# Redesigning a nanobody against a bacterial heme-binding protein

The target was a bacterial heme-binding protein: MAIKINDFKQISLETVKEMCKAAEEKAKSISISIVFSAVDAGGNLMLLTRMENAFISSIDIAANKAFTALALKQGTHEVTPVIQPGASLYGLQLTNNCRISTFGGGLPIIVDDQVVGAIGVSGGTVEEDMSIAKYALDSINDV

The starting nanobody, numbered sequentially along its chain: QVQLQESGGGLVQAGGSLRLSCAASGNSFRIRSYGWYRQAPGKEREFVAAIWWTGLTFYADSVKGRFTISRDNAKNTVYLQMNSLKPEDTAVYYCASSFPFYWGQGTQVTVSS

Co-folded model of the target and the binder:
């Protein structure tokens, strides 16, 4: 009896470095310092960079945003409403060793309906972090 | 990037039903998540329901068991089926989509007793 296997796709490190460069450019353009994190399709850390003067707390936060976006296949901003008191997933943030981030700044990388990795950005307001993450994700699309 | 247009609101008697529709334009409908929010006069906008691109659905406690969110990827449309409506469900209902948050213009639902 043959073992059944699945094919999975991974984001390349080269592409991750490209996104990181774009994220740092965007952060500089609005005068903030960030931590950028990216994980592969298995949720393993591929890259973490901290711009000079970025908060030390953003190291863990950016990593958790990337992890969460991969693990739930959703932008971390989409988690916020479903974990409020009275919502279906209240308490989700206490799972996975408290690594589930519940505010924006994490985004999955989706190619052909498959999550191939994810990124996380921390350093500014939630809105700034989301904007930077979106800019980085857009930077790898051909025009 | 994404434009959202709600329809299906109106006046309905308590205990009745309505189905709201949200037509989405723009790219990537299938991999986006959608939600419904509502705002009654003088109150803050509150979460009603969400459907993630993976098919998972979520509801506020106040509507659980009465409202159903669904999506039709072929029609790029999200629905909110509202059953057993109560006067406290009276509000403007907004369709919303993922980052950056995209909102429709809203559709009025009025539930009379």
């Amino acid at each position: 009896m043959a073992i059944k296997i699945n094919d999975f796709k991974q984001i390349s490190l080269e592409t991750v470095k490209e996104m990181c460069k774009a994220a740092e450019e965007k952060a500089k353009s609005i005068s903030i310092s960030i931590v950028f994190s990216a994980v592969d399709a298995g949720g393993n850390l591929m890259l973490l960079t901290r711009m000079e003067n970025a908060f030390i707390s953003s190291i863990d936060i950016a990593a958790n945003k990337a992890f969460t976006a991969l693990a739930l296949k959703q932008g971390t901003h989409e988690v916020t409403p479903v974990i409020q008191p009275g919502a279906s997933l209240y308490g989700l943030q206490l799972t996975n060793n408290c690594r589930i981030s519940t505010f924006g700044g994490g985004l999955p990388i989706i190619v052909d309906d498959q999550v191939v990795g994810a990124i996380g950005v921390s350093g500014g307001t939630v809105e700034e972090d989301m904007s930077i993450a979106k800019y980085a994700l857009d930077s790898i699309n051909d025009v | 990037q994404v434009q959202l247009q709600e329809s299906g609101g109106g006046l309905v008697q308590a205990g009745g039903s309505l189905r709201l529709s949200c037509a989405a334009s723009g790219n990537s409908f299938r991999i986006r998540s959608y939600g419904w929010y509502r705002q009654a006069p003088g109150k803050e906008r509150e979460f009603v329901a969400a459907i993630w691109w993976t098919g998972l659905t979520f509801y506020a406690d106040s509507v659980k068991g009465r409202f159903t969110i669904s999506r039709d990827n072929a029609k790029n449309t999200v629905y909110l089926q509202m059953n057993s409506l109560k006067p406290e469900d009276t509000a403007v209902y907004y369709c919303a989509s993922s980052f950056p948050f995209y909102w429709g213009q809203g559709t009025q639902v009025t539930v009379s007793s």

All structures and binding outcomes described here are computational predictions, and none was measured.

1. The first trial, R30T + F58Y, changed two of the nanobody's binding loops, or CDRs. Arg30 in CDR1 had formed a salt bridge with the target's Asp113, while Phe58 in CDR2 lay against target residues Val82, Ser88 and Leu89. Predicted affinity was lower, and the starting design remained the current lead. The variant could not be placed reliably on the target. Losing the charge pair or adding a hydroxyl near nonpolar side chains could each have been responsible.

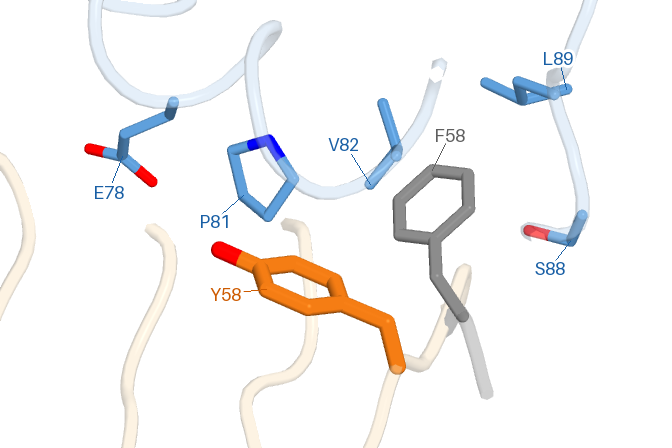
F58Y beside target residues Glu78, Pro81, Val82, Ser88 and Leu89, with the old side chain in gray, the new one in orange and the target's residues in blue. In every panel, a dashed line is a polar contact in that particular model; a bond that most other predictions lack is treated as absent in the text.

2. Y59R replaced a CDR2 tyrosine whose backbone made a hydrogen bond to the target's Ser88. Predicted binding was essentially unchanged, and the replacement was not kept. Arg59 only grazed Ser88, and the neighboring binder residue Phe58 lost its contact with that serine. Since such a different residue made so little difference, the tyrosine ring probably contributed little.

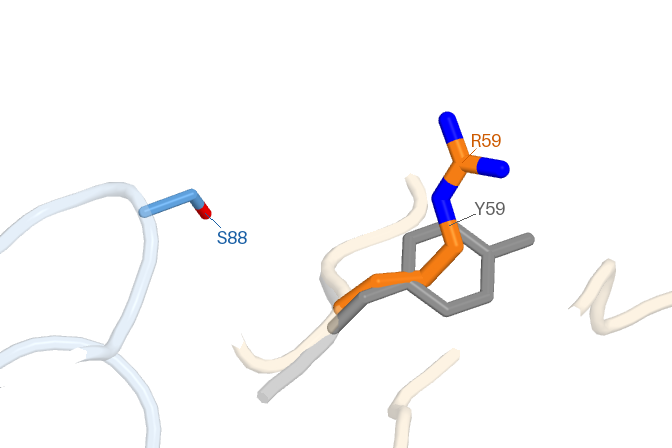
Y59R with the target's Ser88.

3. T54E + Y59Q altered two CDR2 residues: Thr54, which rested against the target's Lys73, and Tyr59, with its backbone bond to target Ser88. The pair was computed to be unfavorable and was dropped. No dependable model of the complex emerged, so contacts could not explain the result. A glutamate near a lysine might seem an easy salt bridge, but exposed charges are already well solvated by water, and pairing them often gains little.

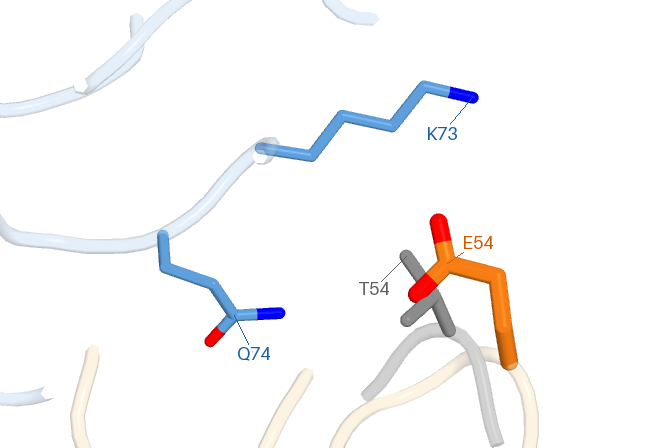
T54E with target residues Lys73 and Gln74.

4. In F58I + F99L, two aromatic rings gave way to smaller aliphatic side chains. Phe58 had covered the target's Val82, Ser88 and Leu89, and Phe99 in CDR3 had touched Met130 and Lys134 on a target helix. Predicted binding was much weaker, so the current lead stood. The variant had no convincing bound position. Isoleucine and leucine are hydrophobic but lack a ring's broad, flat face, which may have mattered at one site or both.

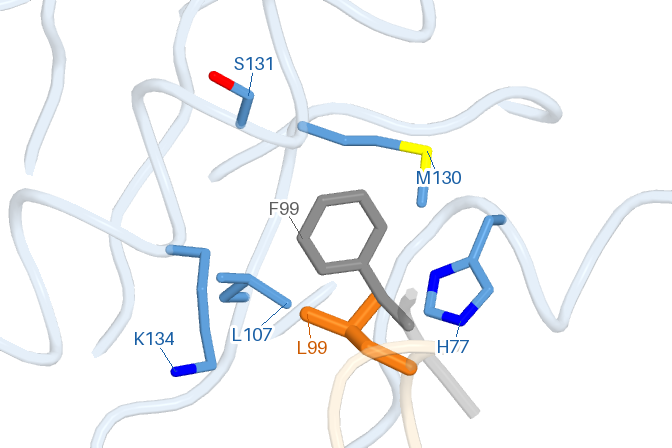
F99L among target residues His77, Leu107, Met130, Ser131 and Lys134.

5. S33K put a long, positive side chain in CDR1, where Ser33 had hydrogen-bonded to the target's Gln74 and Glu78 and sat against the latter. This single replacement was predicted to impair binding severely and was discarded. The modelling did not settle on a complex. A likely reason was lack of room: serine lay close to the target surface, and a lysine might not have fitted there, however attractive the glutamate's charge.

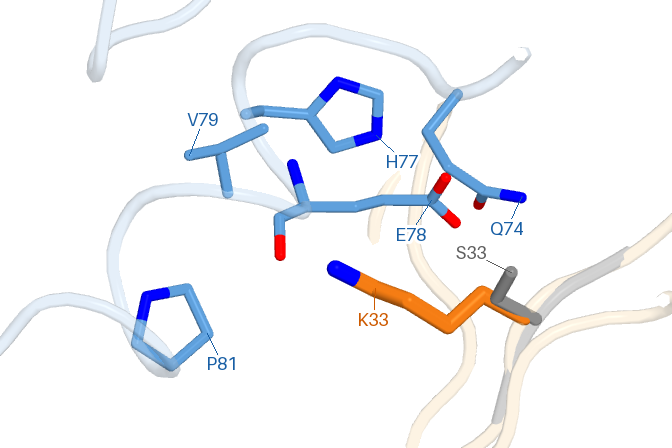
S33K, overlaid on the earlier design's pose, with target residues Gln74, His77, Glu78, Val79 and Pro81.

6. F58Y + F101L added a hydroxyl to the ring facing the target's Val82, Ser88 and Leu89, and removed a CDR3 ring that leaned on target His77. The variant had lower predicted affinity and was set aside. Its new contacts could not be established. Both trials containing Tyr58 had now fared poorly, which cast suspicion on the hydroxyl, although each included a second replacement that could have been the cause.

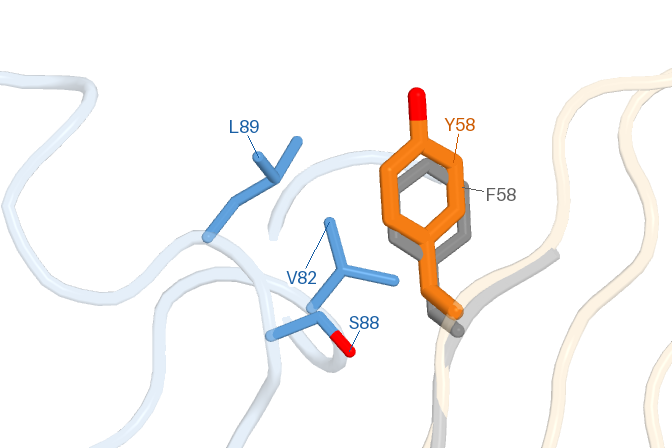
F58Y with target residues Val82, Ser88 and Leu89.

7. T54I + S98T slightly enlarged two small residues. Thr54 had touched the target's Lys73, and Ser98 in CDR3 had touched its Glu78. The combination was computed to be strongly unfavorable, and neither replacement was carried forward. With no trustworthy structure, the reason stayed uncertain. Isoleucine removed a hydroxyl beside a charged residue, while threonine's extra methyl group may have crowded the interface or shifted CDR3.

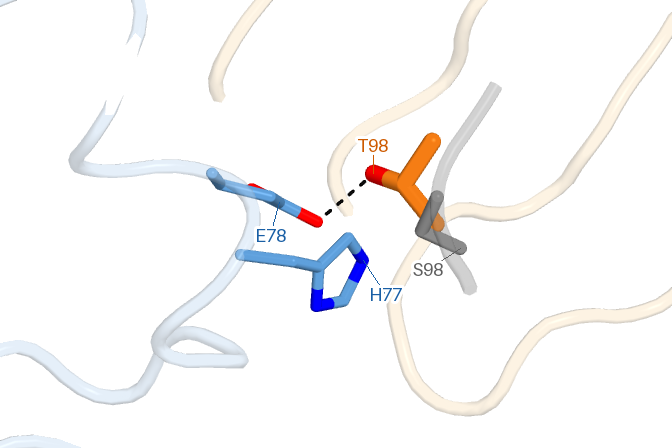
S98T with the target's His77 and Glu78.

8. R30S, on its own, exchanged the arginine paired with the target's Asp113 for a short, neutral serine. Predicted binding was weaker, and Arg30 stayed. Although the variant's placement was unreliable, serine cannot form a salt bridge, so losing that interaction was the simplest explanation. It also suggested that R30T could have accounted for the first trial's result without any harm from Tyr58.

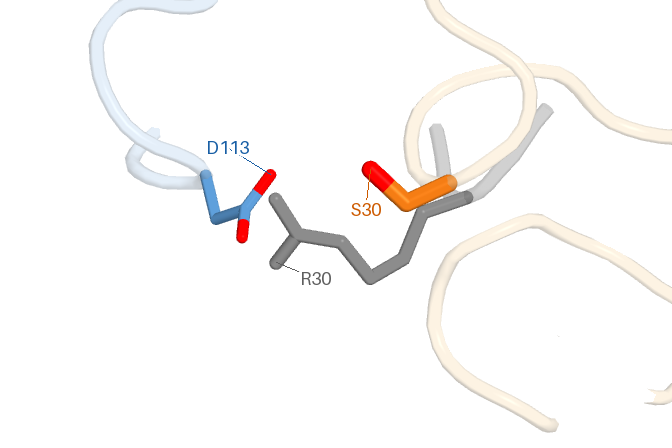
R30S with the target's Asp113.

9. I31L + F99L placed leucines in CDR1 and CDR3. Ile31 had lain against the target's Ile110, and Phe99 against its Met130 and Lys134. Predicted affinity stayed about level, leaving the starting design as the current lead. Leu31 made only glancing contact with target Ile110 and Asp113, while Leu99 settled against target His77, Leu107 and Lys134. Position 99 apparently could accept another hydrophobic side chain, which pointed to F58I as the likelier problem in trial 4, without proving it.

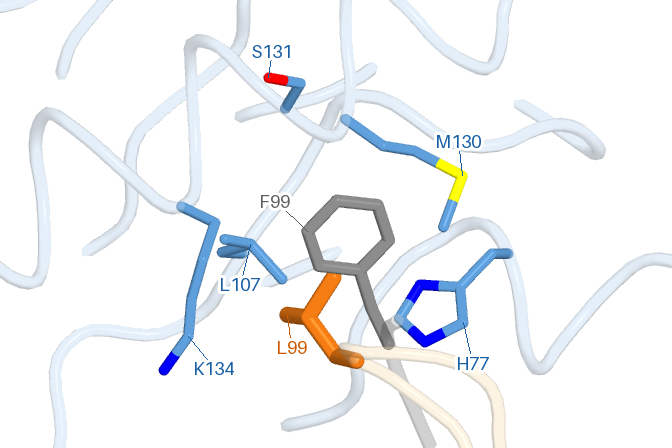
F99L with target residues His77, Leu107, Met130, Ser131 and Lys134.

10. S98D introduced a negative charge in CDR3, where Ser98 had rested against the target's Glu78. The replacement was predicted to improve binding, and this design became the current lead. Asp98 formed a salt bridge with target Lys134, a hydrogen bond to His77 and, through its backbone, a hydrogen bond to Glu78. Elsewhere, the binder's Phe99 gained contact with target Thr80, and its Ser33 lost the hydrogen bond to Glu78. The new polar interactions seemed to outweigh both that loss and the repulsion expected between Asp98 and nearby Glu78. Judging the site by its acidic neighbor alone would have missed the lysine within reach.

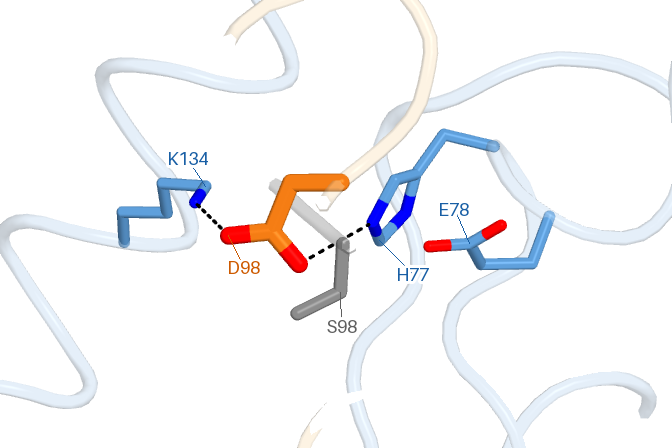
S98D with target residues His77, Glu78 and Lys134.

11. R32K + D98S exchanged one positive residue for another in CDR1 and returned position 98 to serine. Arg32 had sat near the like charge of the target's Lys134, and Asp98 had engaged that lysine along with target His77 and Glu78. Predicted affinity was far lower, so the current lead kept both residues. No credible bound arrangement was found. Giving up the aspartate's salt bridge probably contributed, and Lys32 preserved a potentially repulsive charge, but the two effects could not be separated.

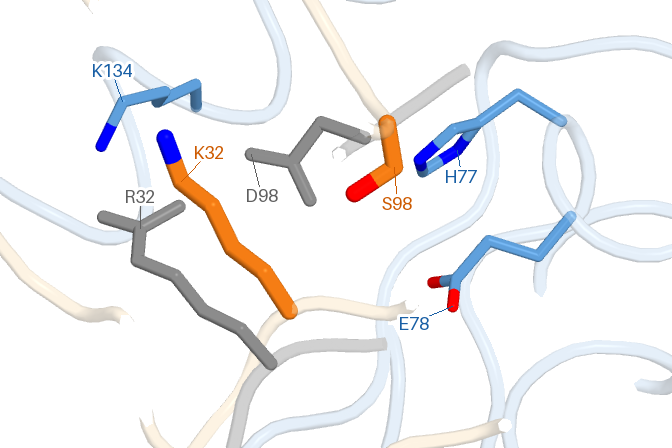
R32K + D98S with target residues His77, Glu78 and Lys134.

12. S33P replaced the CDR1 serine, which in the current lead hydrogen-bonded to the target's Gln74 and touched its Glu78. Proline was computed to be unfavorable and was not retained. Pro33 still lay against both target residues, but the hydrogen bond was gone. Proline also lacks a backbone NH and restricts the chain's shape, so the cost may have come from its ring and rigidity more than from the missing hydroxyl.

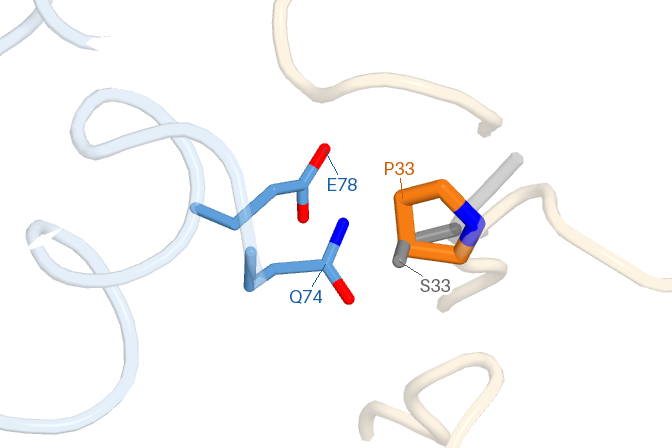
S33P with the target's Gln74 and Glu78.

13. I31Y brought a larger, aromatic side chain to the CDR1 position that touched the target's Ile110. Predicted binding was stronger, and the variant, which also carried S98D, took over as the current lead. Tyr31 kept the contact with Ile110, extended against target Asp113 and hydrogen-bonded to both the side chain and the backbone of that aspartate. Tyrosine appeared to suit this boundary between nonpolar and charged surface, offering a ring for packing and a hydroxyl that neither isoleucine nor the earlier leucine could supply.

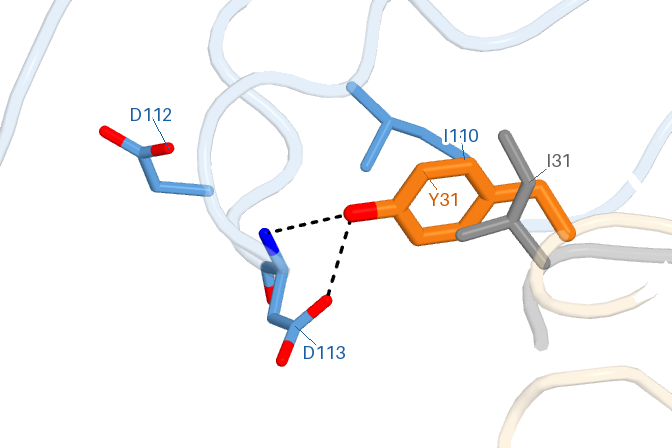
I31Y with target residues Ile110, Asp112 and Asp113.

14. S33N + F99K changed CDR1 and CDR3 together. Ser33 had bonded to the target's Gln74 and touched Glu78, while Phe99 by now lay on target Thr80 and Pro81, with a hydrogen bond from its backbone to Glu78. The pair was predicted to impair binding greatly and was rejected. The resulting complex was too uncertain to interpret. Asparagine may have been too bulky at position 33, as lysine seemed to be, or the charge at position 99 may have spoiled a hydrophobic contact.

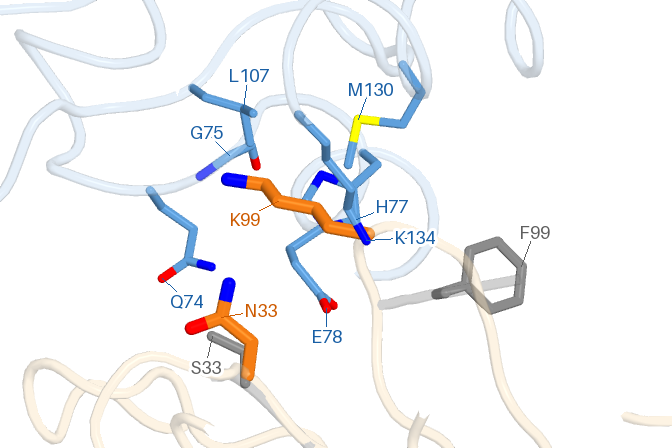
S33N + F99K, overlaid on the earlier design's pose, with target residues Gln74, Gly75, His77, Glu78, Leu107, Met130 and Lys134.

15. R32M + S33A made two adjacent CDR1 residues nonpolar. Arg32 had been close to the target's Lys134, and Ser33 had contacted its Gln74 and Glu78. Predicted affinity was higher, and both replacements joined the current lead. Met32 only brushed Gln74, while Ala33 fitted against Gln74 and Glu78. The serine's hydrogen bond disappeared, but the backbones of binder residues Tyr31 and Trp53 each gained one to Gln74. Relief of charge repulsion, a closer fit around the small alanine, or both could explain the gain, as neither replacement was tested alone.

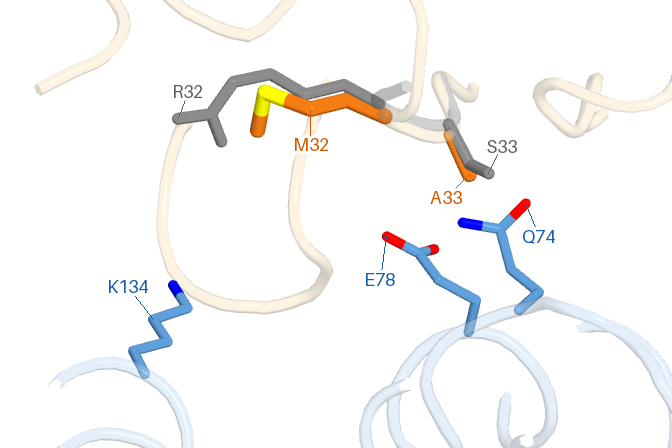
R32M + S33A with target residues Gln74, Glu78 and Lys134.

16. D98G removed the side chain from the CDR3 aspartate that bonded to the target's His77, Glu78 and Lys134. Glycine was computed to be highly unfavorable, and Asp98 was kept. Gly98 scarcely reached His77 and Glu78, with no salt bridge or hydrogen bonds. The binder's Phe99 picked up contacts with target His77 and Met130, but its Ala33, Tyr37 and Phe47 lost theirs with target Gln74, Pro81 and Val82, respectively. The missing polar anchor, perhaps with glycine's added flexibility, seemed to disturb the interface well beyond one position.

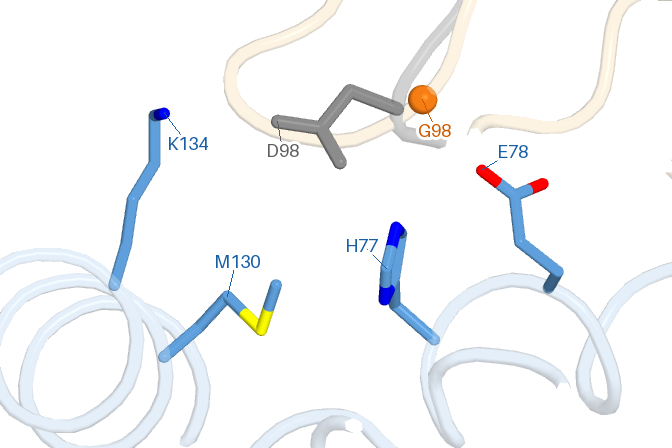
D98G with target residues His77, Glu78, Met130 and Lys134.

The best design overall came from trial 15 and carried I31Y + R32M + S33A + S98D. Its predicted binding was much stronger than that of the starting nanobody, and its interface was modelled with confidence.

Its sequence was: QVQLQESGGGLVQAGGSLRLSCAASGNSFRYMAYGWYRQAPGKEREFVAAIWWTGLTFYADSVKGRFTISRDNAKNTVYLQMNSLKPEDTAVYYCASDFPFYWGQGTQVTVSS

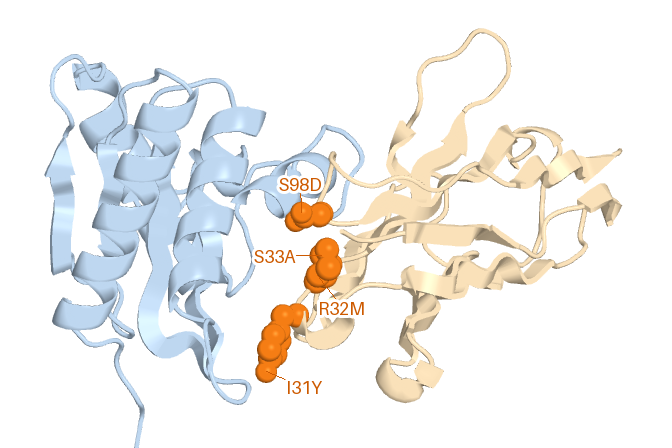
The whole final complex, with the target in pale blue, the binder in pale orange and the side chains that differ from the start as orange spheres.

Against this target, the predictions favored polar anchors in CDR1 and CDR3. The clearest evidence, from single replacements, supported an aspartate at binder position 98 to meet the target's His77 and Lys134, an arginine at 30 to pair with its Asp113, and a tyrosine at 31 to span its Ile110 and Asp113. A neutral methionine at 32 and a small alanine at 33 were favored as a pair.

Aromatic side chains supplied much of the remaining modelled interface. The binder's Phe58 covered target Val82, Ser88 and Leu89, its Phe99 lay on Thr80 and Pro81, and its Phe101 met Glu127 and Met130. These were only changed in combinations, where leucine seemed tolerable at 99. Trp52 and Trp53 in CDR2 gripped the target around Leu72 to Gln74, and framework residues Tyr37 and Phe47 rested on its Pro81, but none of them was varied.

The predictions argued against long or rigid residues at position 33, against losing the charges at 30 and 98, and, more tentatively, against shrinking the ring at 58 or replacing Thr54. An opposite charge nearby was not reason enough to add a charged residue: the one new charge they favored had both a salt-bridge partner and a hydrogen-bond partner within reach.